The target is the transcription antitermination protein NusB from Alteromonas mediterranea.

Target sequence: MKVSARRKARELALQGVYSWQMSHNDIQQVELALATSNDMQKVDMAYFQALLRGVAHNASKLDATIKPYLGRLPEELDAIEKAILRIATLELTERIDVPYRVIINEAIELAKAFGAEESHKFINGALDKAVRTLRKDERD

Starting binder sequence: SPEEAFRRDVEIVIKYFRRDVEEILENPSLSGEEIVRDLENATEDLIEELEILIKVFEEELRQ

Structure prediction before any mutation:
């Protein structure tokens, strides 16, 4: 199965958000480092930049948005889980062109590829709750 | 119903694919090579999103 330019953008954005969370570098430095150390040819560049910059500029708002659905304290999230949730929450709030079922599926796939053994179950549970509010028009 | 959700999701994906294609073809700043690349990317995105929707639909039908 081919990996789409958009899925590659999400994977790269996860790497960027994680790096940004773990360092004190500004987002422009993180973005440049990723662009110079990765093959960008098959990446949806606009989508990647929107995710990376959107998370960096809105992190506190995204965290507040997802917090009611976590069932644990934000500080109990590992850094990969936090990054995935930030990206997915941004997409749920800003990407009406993407069905929420696609957004949740992609977040789960990121969690399986990069997260801890149980991370995908946690992320699925949190996002399944969140979409009832964030995408209520799409749910009837 | 899973069927209604699937139809709605597919319609959304197709609607925005059409918009993306129109924007690519109407952009006077793109070279021929850029048009081809952008159309290929849009097509690959469409296929992957439809495959995800089909997978989710199959899972919902088993419930």
């Amino acid at each position: 199965m081919k990996v789409s330019a958009r899925r590659k953008a999400r994977e790269l954005a996860l790497q960027g958000v994680y790096s940004w969370q773990m360092s004190h570098n500004d987002i422009q430095q993180v973005e440049l480092a990723l662009a110079t150390s990765n093959d960008m040819q098959k990446v949806d560049m606009a989508y990647f930049q929107a995710l990376l910059r959107g998370v960096a500029h809105n992190a506190s708002k995204l965290d507040a948005t997802i917090k009611p659905y976590l069932g644990r304290l934000p500080e109990e999230l590992d850094a990969i889980e936090k990054a995935i949730l930030r990206i997915a929450t941004l997409e749920l709030t800003e990407r009406i062109d993407v069905p929420y079922r696609v957004i949740i599926n992609e977040a789960i796939e990121l969690a399986k590829a990069f997260g801890a053994e149980e991370s995908h179950k946690f992320i699925n549970g949190a996002l399944d709750k969140a979409v009832r509010t964030l995408r209520k028009d799409e749910r009837d | 119903s899973p069927e209604e959700a699937f139809r709605r999701d597919v319609e959304i994906v197709i609607k925005y694919f059409r918009r993306d294609v129109e924007e690519i073809l109407e952009n006077p700043s793109l070279s021929g090579e850029e048009i081809v690349r952008d159309l290929e990317n849009a097509t690959e995105d469409l296929i992957e999103e439809l495959e995800i929707l089909i997978k989710v639909f199959e899972e919902e039908l088993r419930q």

Binding was never measured, and every structure and outcome here is a computed prediction.

Q: What does Glu48Phe, in the binder's second helix, do to the starting design?

A: It is predicted to be harmful. Glu48 hydrogen-bonds to target Ser4 and forms a salt bridge with target Arg7, although it lies near the like charge of target Glu106. Phenylalanine rests against all three without those polar bonds, whose loss may outweigh the relief from repulsion. The starting sequence remains the working design.

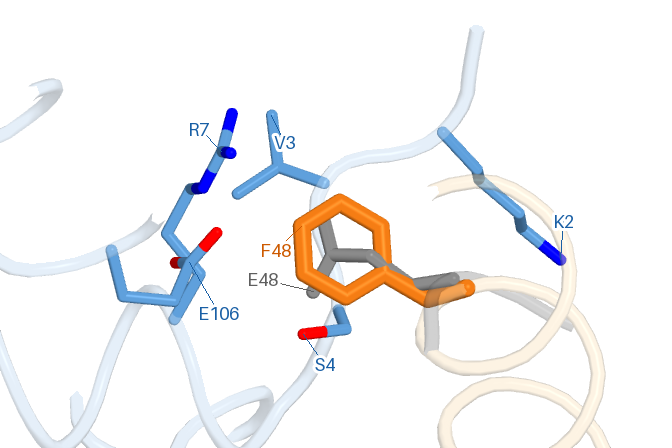
Glu48Phe is shown with the old side chain in gray, the new one in orange, and target residues including Ser4, Arg7 and Glu106 in blue. The close-ups each come from a single predicted structure, whose polar contacts are dashed; only those that persist from model to model count as bonds in the text.

Q: What about Glu48Met, together with Glu44Lys in the same helix and Arg8Phe in the first?

A: Computed binding goes down, and the mutant is dropped. Binder position 8 loses a hydrogen bond to the target's Glu138 backbone and a salt bridge to its Asp140. The new lysine sits near positively charged target Lys2, while the methionine trades polar bonds for packing against target Met1, Ser4 and Arg7. Any of these could contribute.

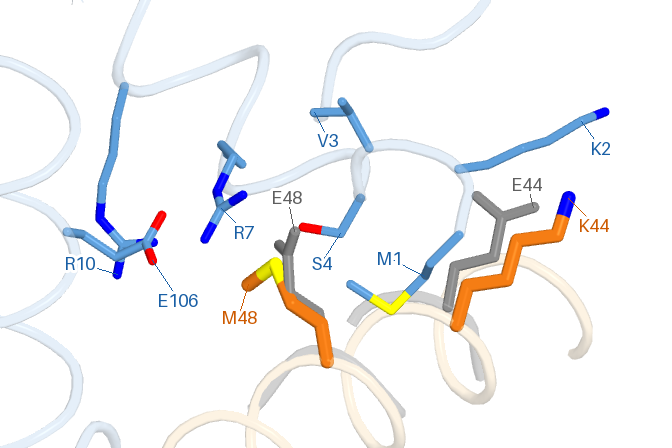
Glu48Met and Glu44Lys appear with target Met1, Lys2, Ser4 and Arg7.

Q: Suppose three second-helix glutamates change at once, as Glu48Arg, Glu49Asp and Glu51Lys?

A: This is expected to reduce affinity, so the working design stands. Binder Arg48 pairs with target Glu106 but meets a like charge in target Arg7. The shorter acid at binder position 49 loses the salt bridge to target Arg6 and lies near Glu106, while the lysine finds no stable partner. The mutant seems to exchange one repulsion for others.

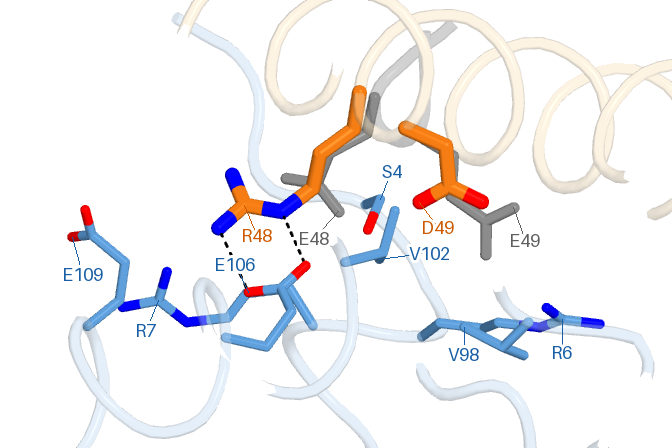
Glu48Arg and Glu49Asp are drawn with target Arg6, Arg7, Val102 and Glu106.

Q: How does Pro2Ile, at the start of the first helix, fare?

A: It is predicted to be harmless, but brings no gain and is not kept. Neither side chain has a lasting contact with NusB, which probably explains the indifference.

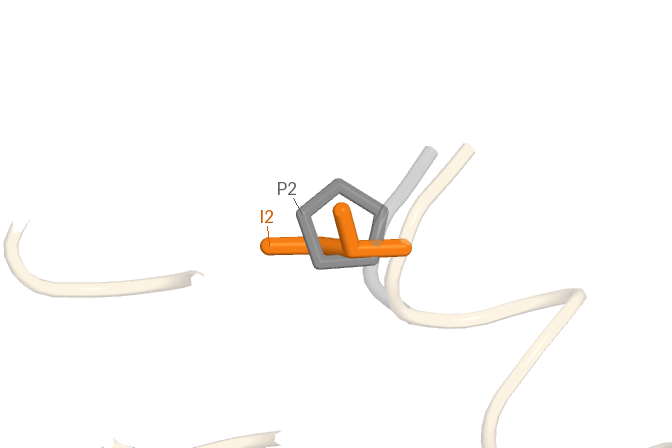
Pro2Ile is shown with no target residue near enough to draw.

Q: What follows from Arg8Tyr and Tyr16Asn in the first helix, plus Val56Gln in the second?

A: Computed binding falls sharply, and the edits are discarded. In the working design, Arg8 bonds to target Glu138 and Asp140, Tyr16 lies against target Asp97, and Val56 against target Arg101. The mutant cannot be placed reliably on NusB, so its contacts are unknown. Disturbing several supports together may be too much.

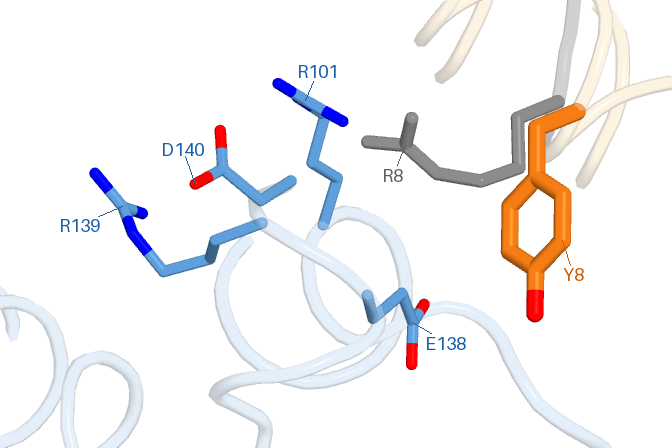
Arg8Tyr appears with target Arg101, Glu138, Arg139 and Asp140.

Q: And if the second helix receives Glu49Ala, Ile52Phe and Lys55Ile?

A: The set is predicted to be very harmful and is left behind. It removes the binder's salt bridges to target Arg6 and Glu109, and puts a bulky ring where Ile52 fits against target Val102, Asn105 and Glu106. Lost charge pairing and crowding are both plausible causes, but no dependable arrangement of the complex emerges to distinguish them.

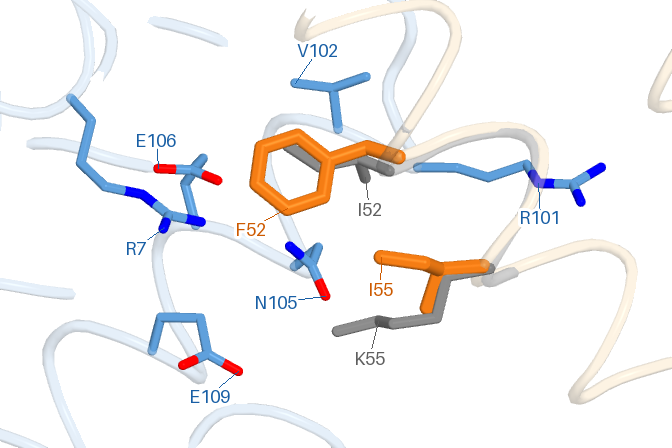
Ile52Phe and Lys55Ile are shown beside target Val102, Asn105, Glu106 and Glu109.

Q: What is the effect of Ala5Ser in the binder's first helix?

A: Predicted affinity is about the same, and alanine stays. It only grazes target Arg101. Serine also brushes target Glu138, but its hydroxyl gains no steady hydrogen bond.

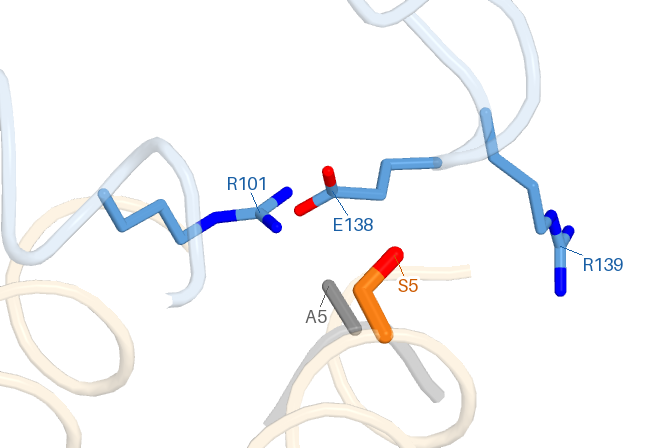
Ala5Ser is drawn with target Arg101, Glu138 and Arg139.

Q: How do Ile12Val, Tyr16Phe and Ile52Met, spread over both helices, work together?

A: They are expected to reduce affinity greatly, and none is retained. Binder Ile12 and Tyr16 normally cover target Asp97, with Ile12 also reaching Pro99, while binder Ile52 sits against the target helix bearing Val102. The mutant's position is too uncertain to assign contacts. Even conservative edits alter shape, which may matter on closely fitted surfaces.

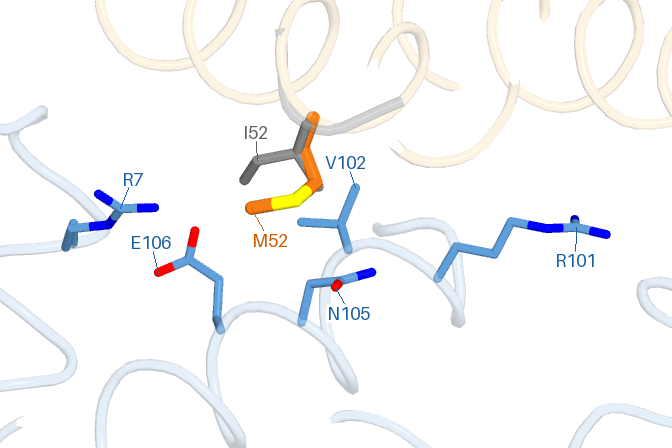
Ile52Met appears with target Val102, Asn105 and Glu106.

Q: What happens when Glu44Asp shortens an acid on the binder's second helix?

A: Computed binding hardly moves, so the edit is not adopted. The glutamate skims target Lys2, Ser4 and Ala5, whereas aspartate packs against the first two and forms a salt bridge with Lys2. The backbone of binder Ser1 also gains a hydrogen bond to target Asp140. Added contacts evidently need not improve a prediction.

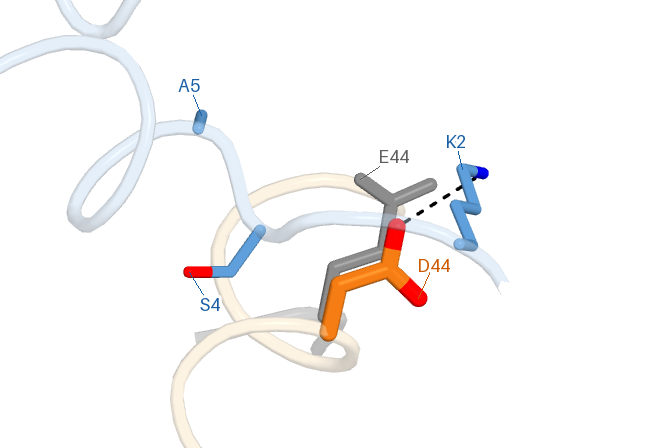
Glu44Asp is shown with target Lys2, Ser4 and Ala5.

Q: What comes of combining Arg37His, Asp45Asn and Glu48Phe along the second helix?

A: Computed binding goes up, and this mutant becomes the working design. Binder Asp45 hydrogen-bonds to the target's Arg6 backbone but sits near its acidic Asp44. Neutral asparagine rests against Arg6 without that repulsion. Binder Phe48 lies against target Ser4, Arg7 and Glu106, while position 37 has no stable contact either way.

Elsewhere, binder Ile12 reaches target Glu138, Tyr16 reaches target Ile96, and Glu44 bonds to the backbone of target Ala5, which binder Asn41 releases. Since Glu48Phe alone is unfavorable, removing the charge at 45 is an attractive explanation, though no mutant isolates it.

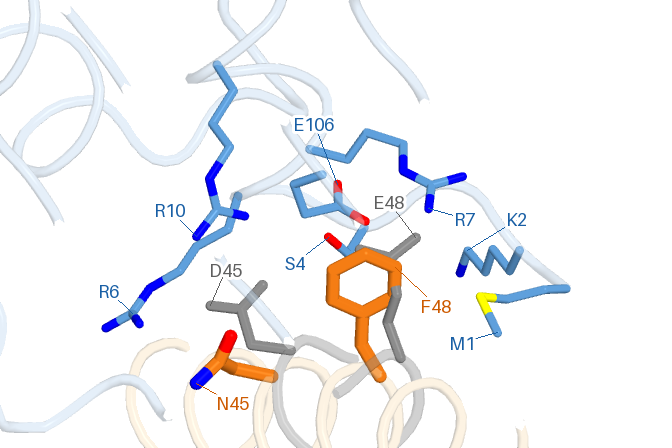
Glu48Phe and Asp45Asn are drawn with target Ser4, Arg6, Arg7 and Glu106.

Q: Where does Ala42Gln, also in the second helix, take this design?

A: It is predicted to be neutral and is not carried forward. Neither alanine nor the longer glutamine engages the target consistently.

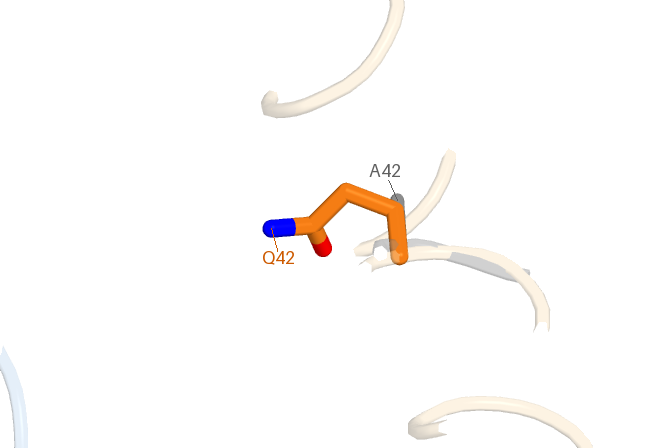
Ala42Gln appears without any target residue in drawing range.

Q: What if Asn45Asp restores the acid, alongside Phe48Gln and Glu51Lys?

A: The combination is predicted to be harmful, leaving the working design as it is. Binder Asp45 regains its bond to the target's Arg6 backbone, but again faces target Asp44. Of the ring's partners, glutamine keeps only target Ser4, and position 51 still just brushes target Met1. Binder Glu44 also loses its hold on target Ser4 and Ala5, as does Leu53 on target Pro99. Renewed repulsion and thinner packing may both matter.

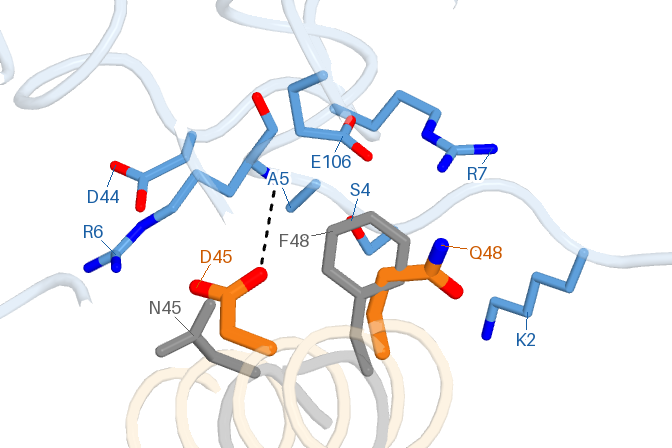
Phe48Gln and Asn45Asp are shown with target Ser4, Arg6, Arg7 and Asp44.

Q: How does the binder respond to Ala5Gly in its first helix?

A: The edit is expected to enhance affinity and joins the working design. Alanine has only a glancing contact with target Arg101, and glycine has equally faint ones with target Arg101 and Asp140. These contacts do not explain the gain.

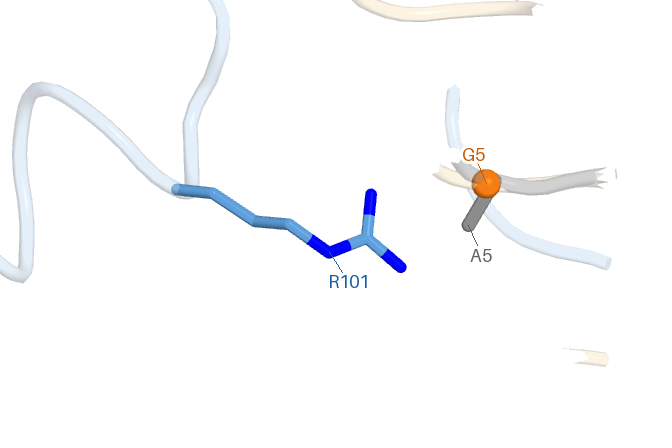
Ala5Gly is drawn beside target Arg101.

Q: And Arg7Lys, a little further along that binder helix?

A: Computed binding holds level, and arginine remains. The edit preserves the positive charge at a position where neither residue settles against NusB.

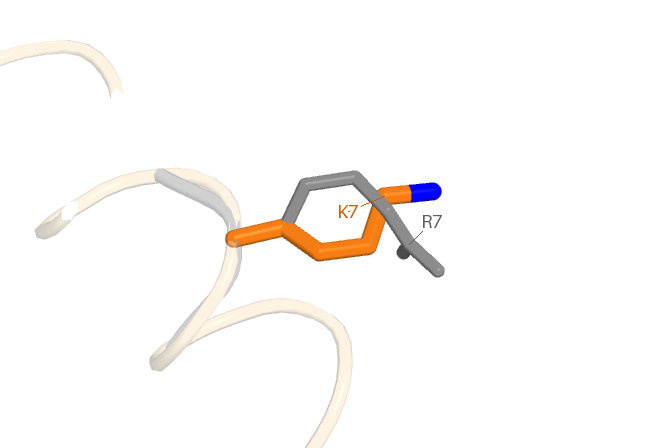
Arg7Lys is shown with no target residue close enough to include.

Q: What do Asn41Ile, Ala42His and Phe48Met do in the second helix?

A: Together they are predicted to be helpful, and all enter the working design. Binder Ile41 packs against target Ala5 and Asp44, where the asparagine had lost touch. Flexible Met48 keeps target Ser4 and Arg7 and exchanges Glu106 for Val3, while binder position 42 remains unengaged.

Binder Asn45 now hydrogen-bonds to both the target's Arg6 backbone and its Asp44, although binder Ile12 leaves target Glu138 and Glu44 loses its bond to target Ala5. A closer fit around the target's N-terminal region may be responsible, but no single edit can take the credit.

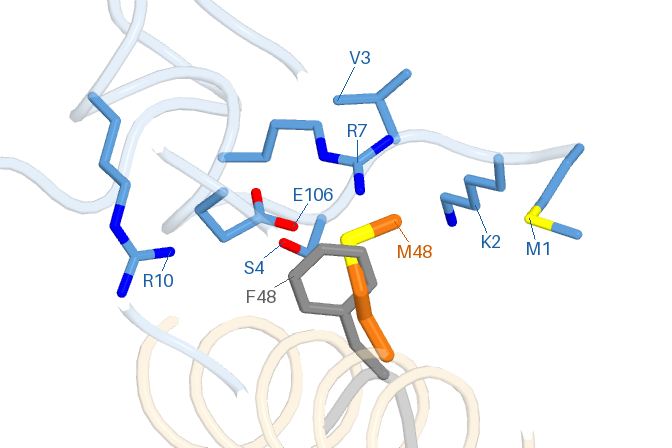
Phe48Met appears with target Val3, Ser4, Arg7 and Glu106.

Q: Suppose we make Arg8Ile in the first helix, with His37Asn and Glu60Arg in the second?

A: Little change in affinity is expected, and the edits are set aside. Binder position 8 gives up its hydrogen bond to target Glu138 and leans on Asp140 instead, while position 37 loses a faint touch on target Gln41. Reversing the charge at binder position 60 turns a salt bridge with target Arg101 into a like-charge encounter, but creates a bridge to Asp140. Along with new contacts from binder Ser1, Glu4 and Gly5, the gains and losses may cancel.

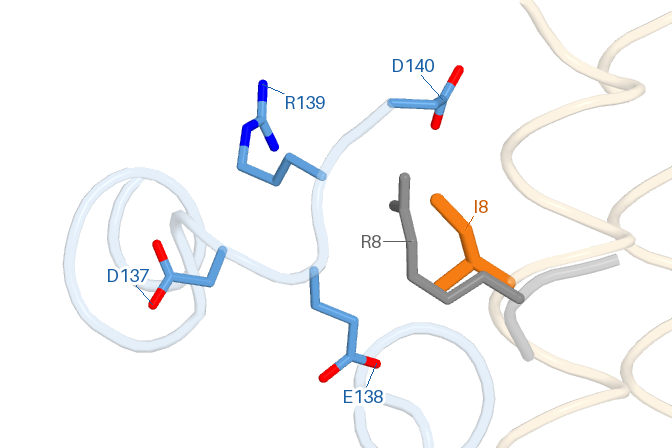
Arg8Ile is drawn with target Asp137, Glu138, Arg139 and Asp140.

Q: What does Val13Gly do in the first helix?

A: Computed binding drops, so valine is kept. Its branched side chain meets the ring of target Pro99, which glycine cannot reach. The lost hydrophobic contact is the likely cause, and glycine may also loosen the helix here.

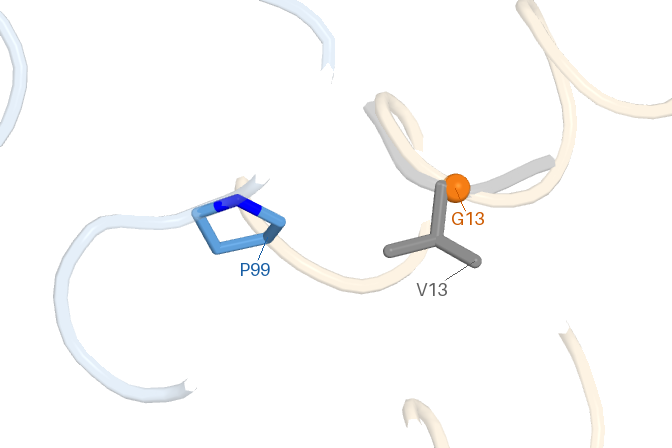
Val13Gly is shown next to target Pro99.

Q: How about Ile41Leu, Glu49Arg and Leu53Lys along the second helix?

A: This mutant is predicted to be severely harmful and is rejected. It has no trustworthy placement on NusB, so only the old contacts offer clues. Binder Glu49 pairs with target Arg6, which arginine would probably repel, and lysine would bring a charge to where Leu53 covers nonpolar target Pro99 and Val102. The leucine at 41 might also fit target Ala5 and Asp44 differently.

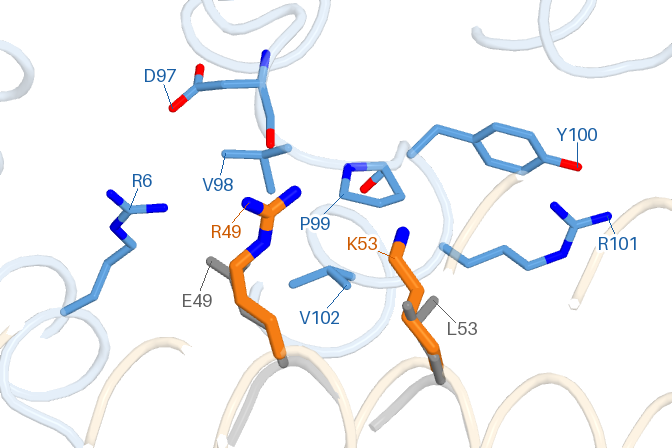
Glu49Arg and Leu53Lys are laid onto the earlier design's pose, with target Arg6, Pro99 and Val102.

Q: What happens with Asn45Met in the same helix?

A: A large loss of affinity is expected, and asparagine stays. Methionine still lies against target Arg6, but the hydrogen bonds to that residue's backbone and to target Asp44 disappear. Binder Ile41 also loses target Asp44, and Met48 loses target Val3. This single edit suggests that the amide anchors the surrounding packing, offering hydrogen bonds without the charge of aspartate.

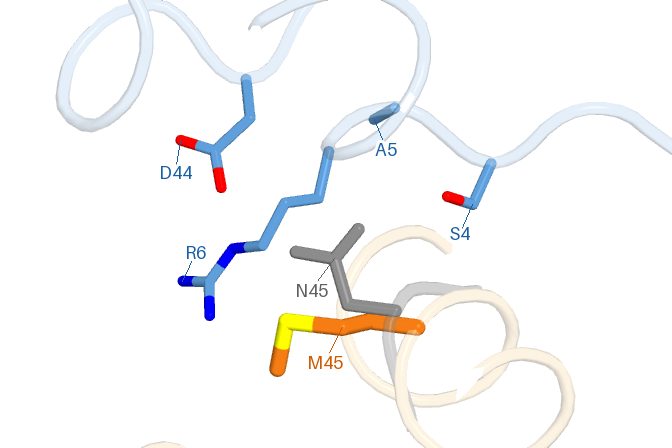
Asn45Met appears with target Ser4, Ala5, Arg6 and Asp44.

The best design overall carries Ala5Gly, Arg37His, Asn41Ile, Ala42His, Asp45Asn and Glu48Met relative to the start. Its predicted binding is far better, and its interface is modelled with confidence.

Final binder sequence: SPEEGFRRDVEIVIKYFRRDVEEILENPSLSGEEIVHDLEIHTENLIMELEILIKVFEEELRQ

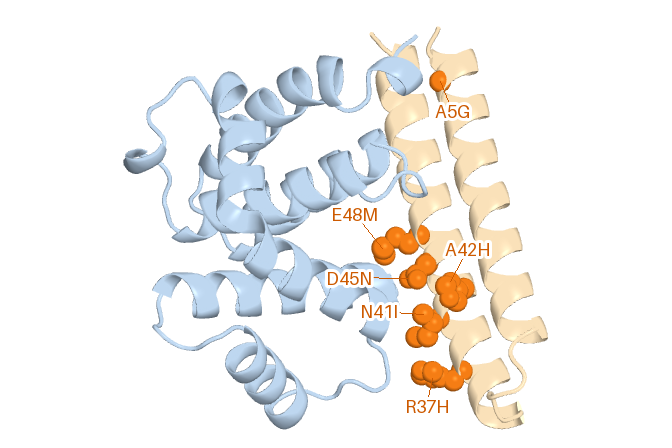
The whole final complex shows the target in pale blue and the binder in pale orange, with side chains that differ from the start as orange spheres.

What, then, does NusB want from a binder? Near the target's N-terminus, the predictions favor a neutral hydrogen-bonding side chain at binder position 45, where asparagine links the target's Arg6 backbone and Asp44. Hydrophobic binder Ile41 and Met48 flank it, though their support comes only from combined edits.

Across the target's stretch from Ile96 to Glu106, the favored design presents nonpolar or aromatic side chains at binder Ile12, Val13, Tyr16, Ile52, Leu53 and Val56, of which only Val13 is tested alone. Around these, binder Glu49 and Glu60 pair with target Arg6 and Arg101, while binder Arg8 and Lys55 hydrogen-bond to target Glu138 and Asn105. Glycine is preferred at binder position 5, for reasons the contacts leave open.

The predictions argue against methionine at binder position 45 or glycine at 13 and, less directly, against an acid at 45, positive charges at 49 and 53, or reshaping several packing residues at once. Single edits at binder positions 2, 7 and 42, which lack steady target contacts, leave computed binding about where it is.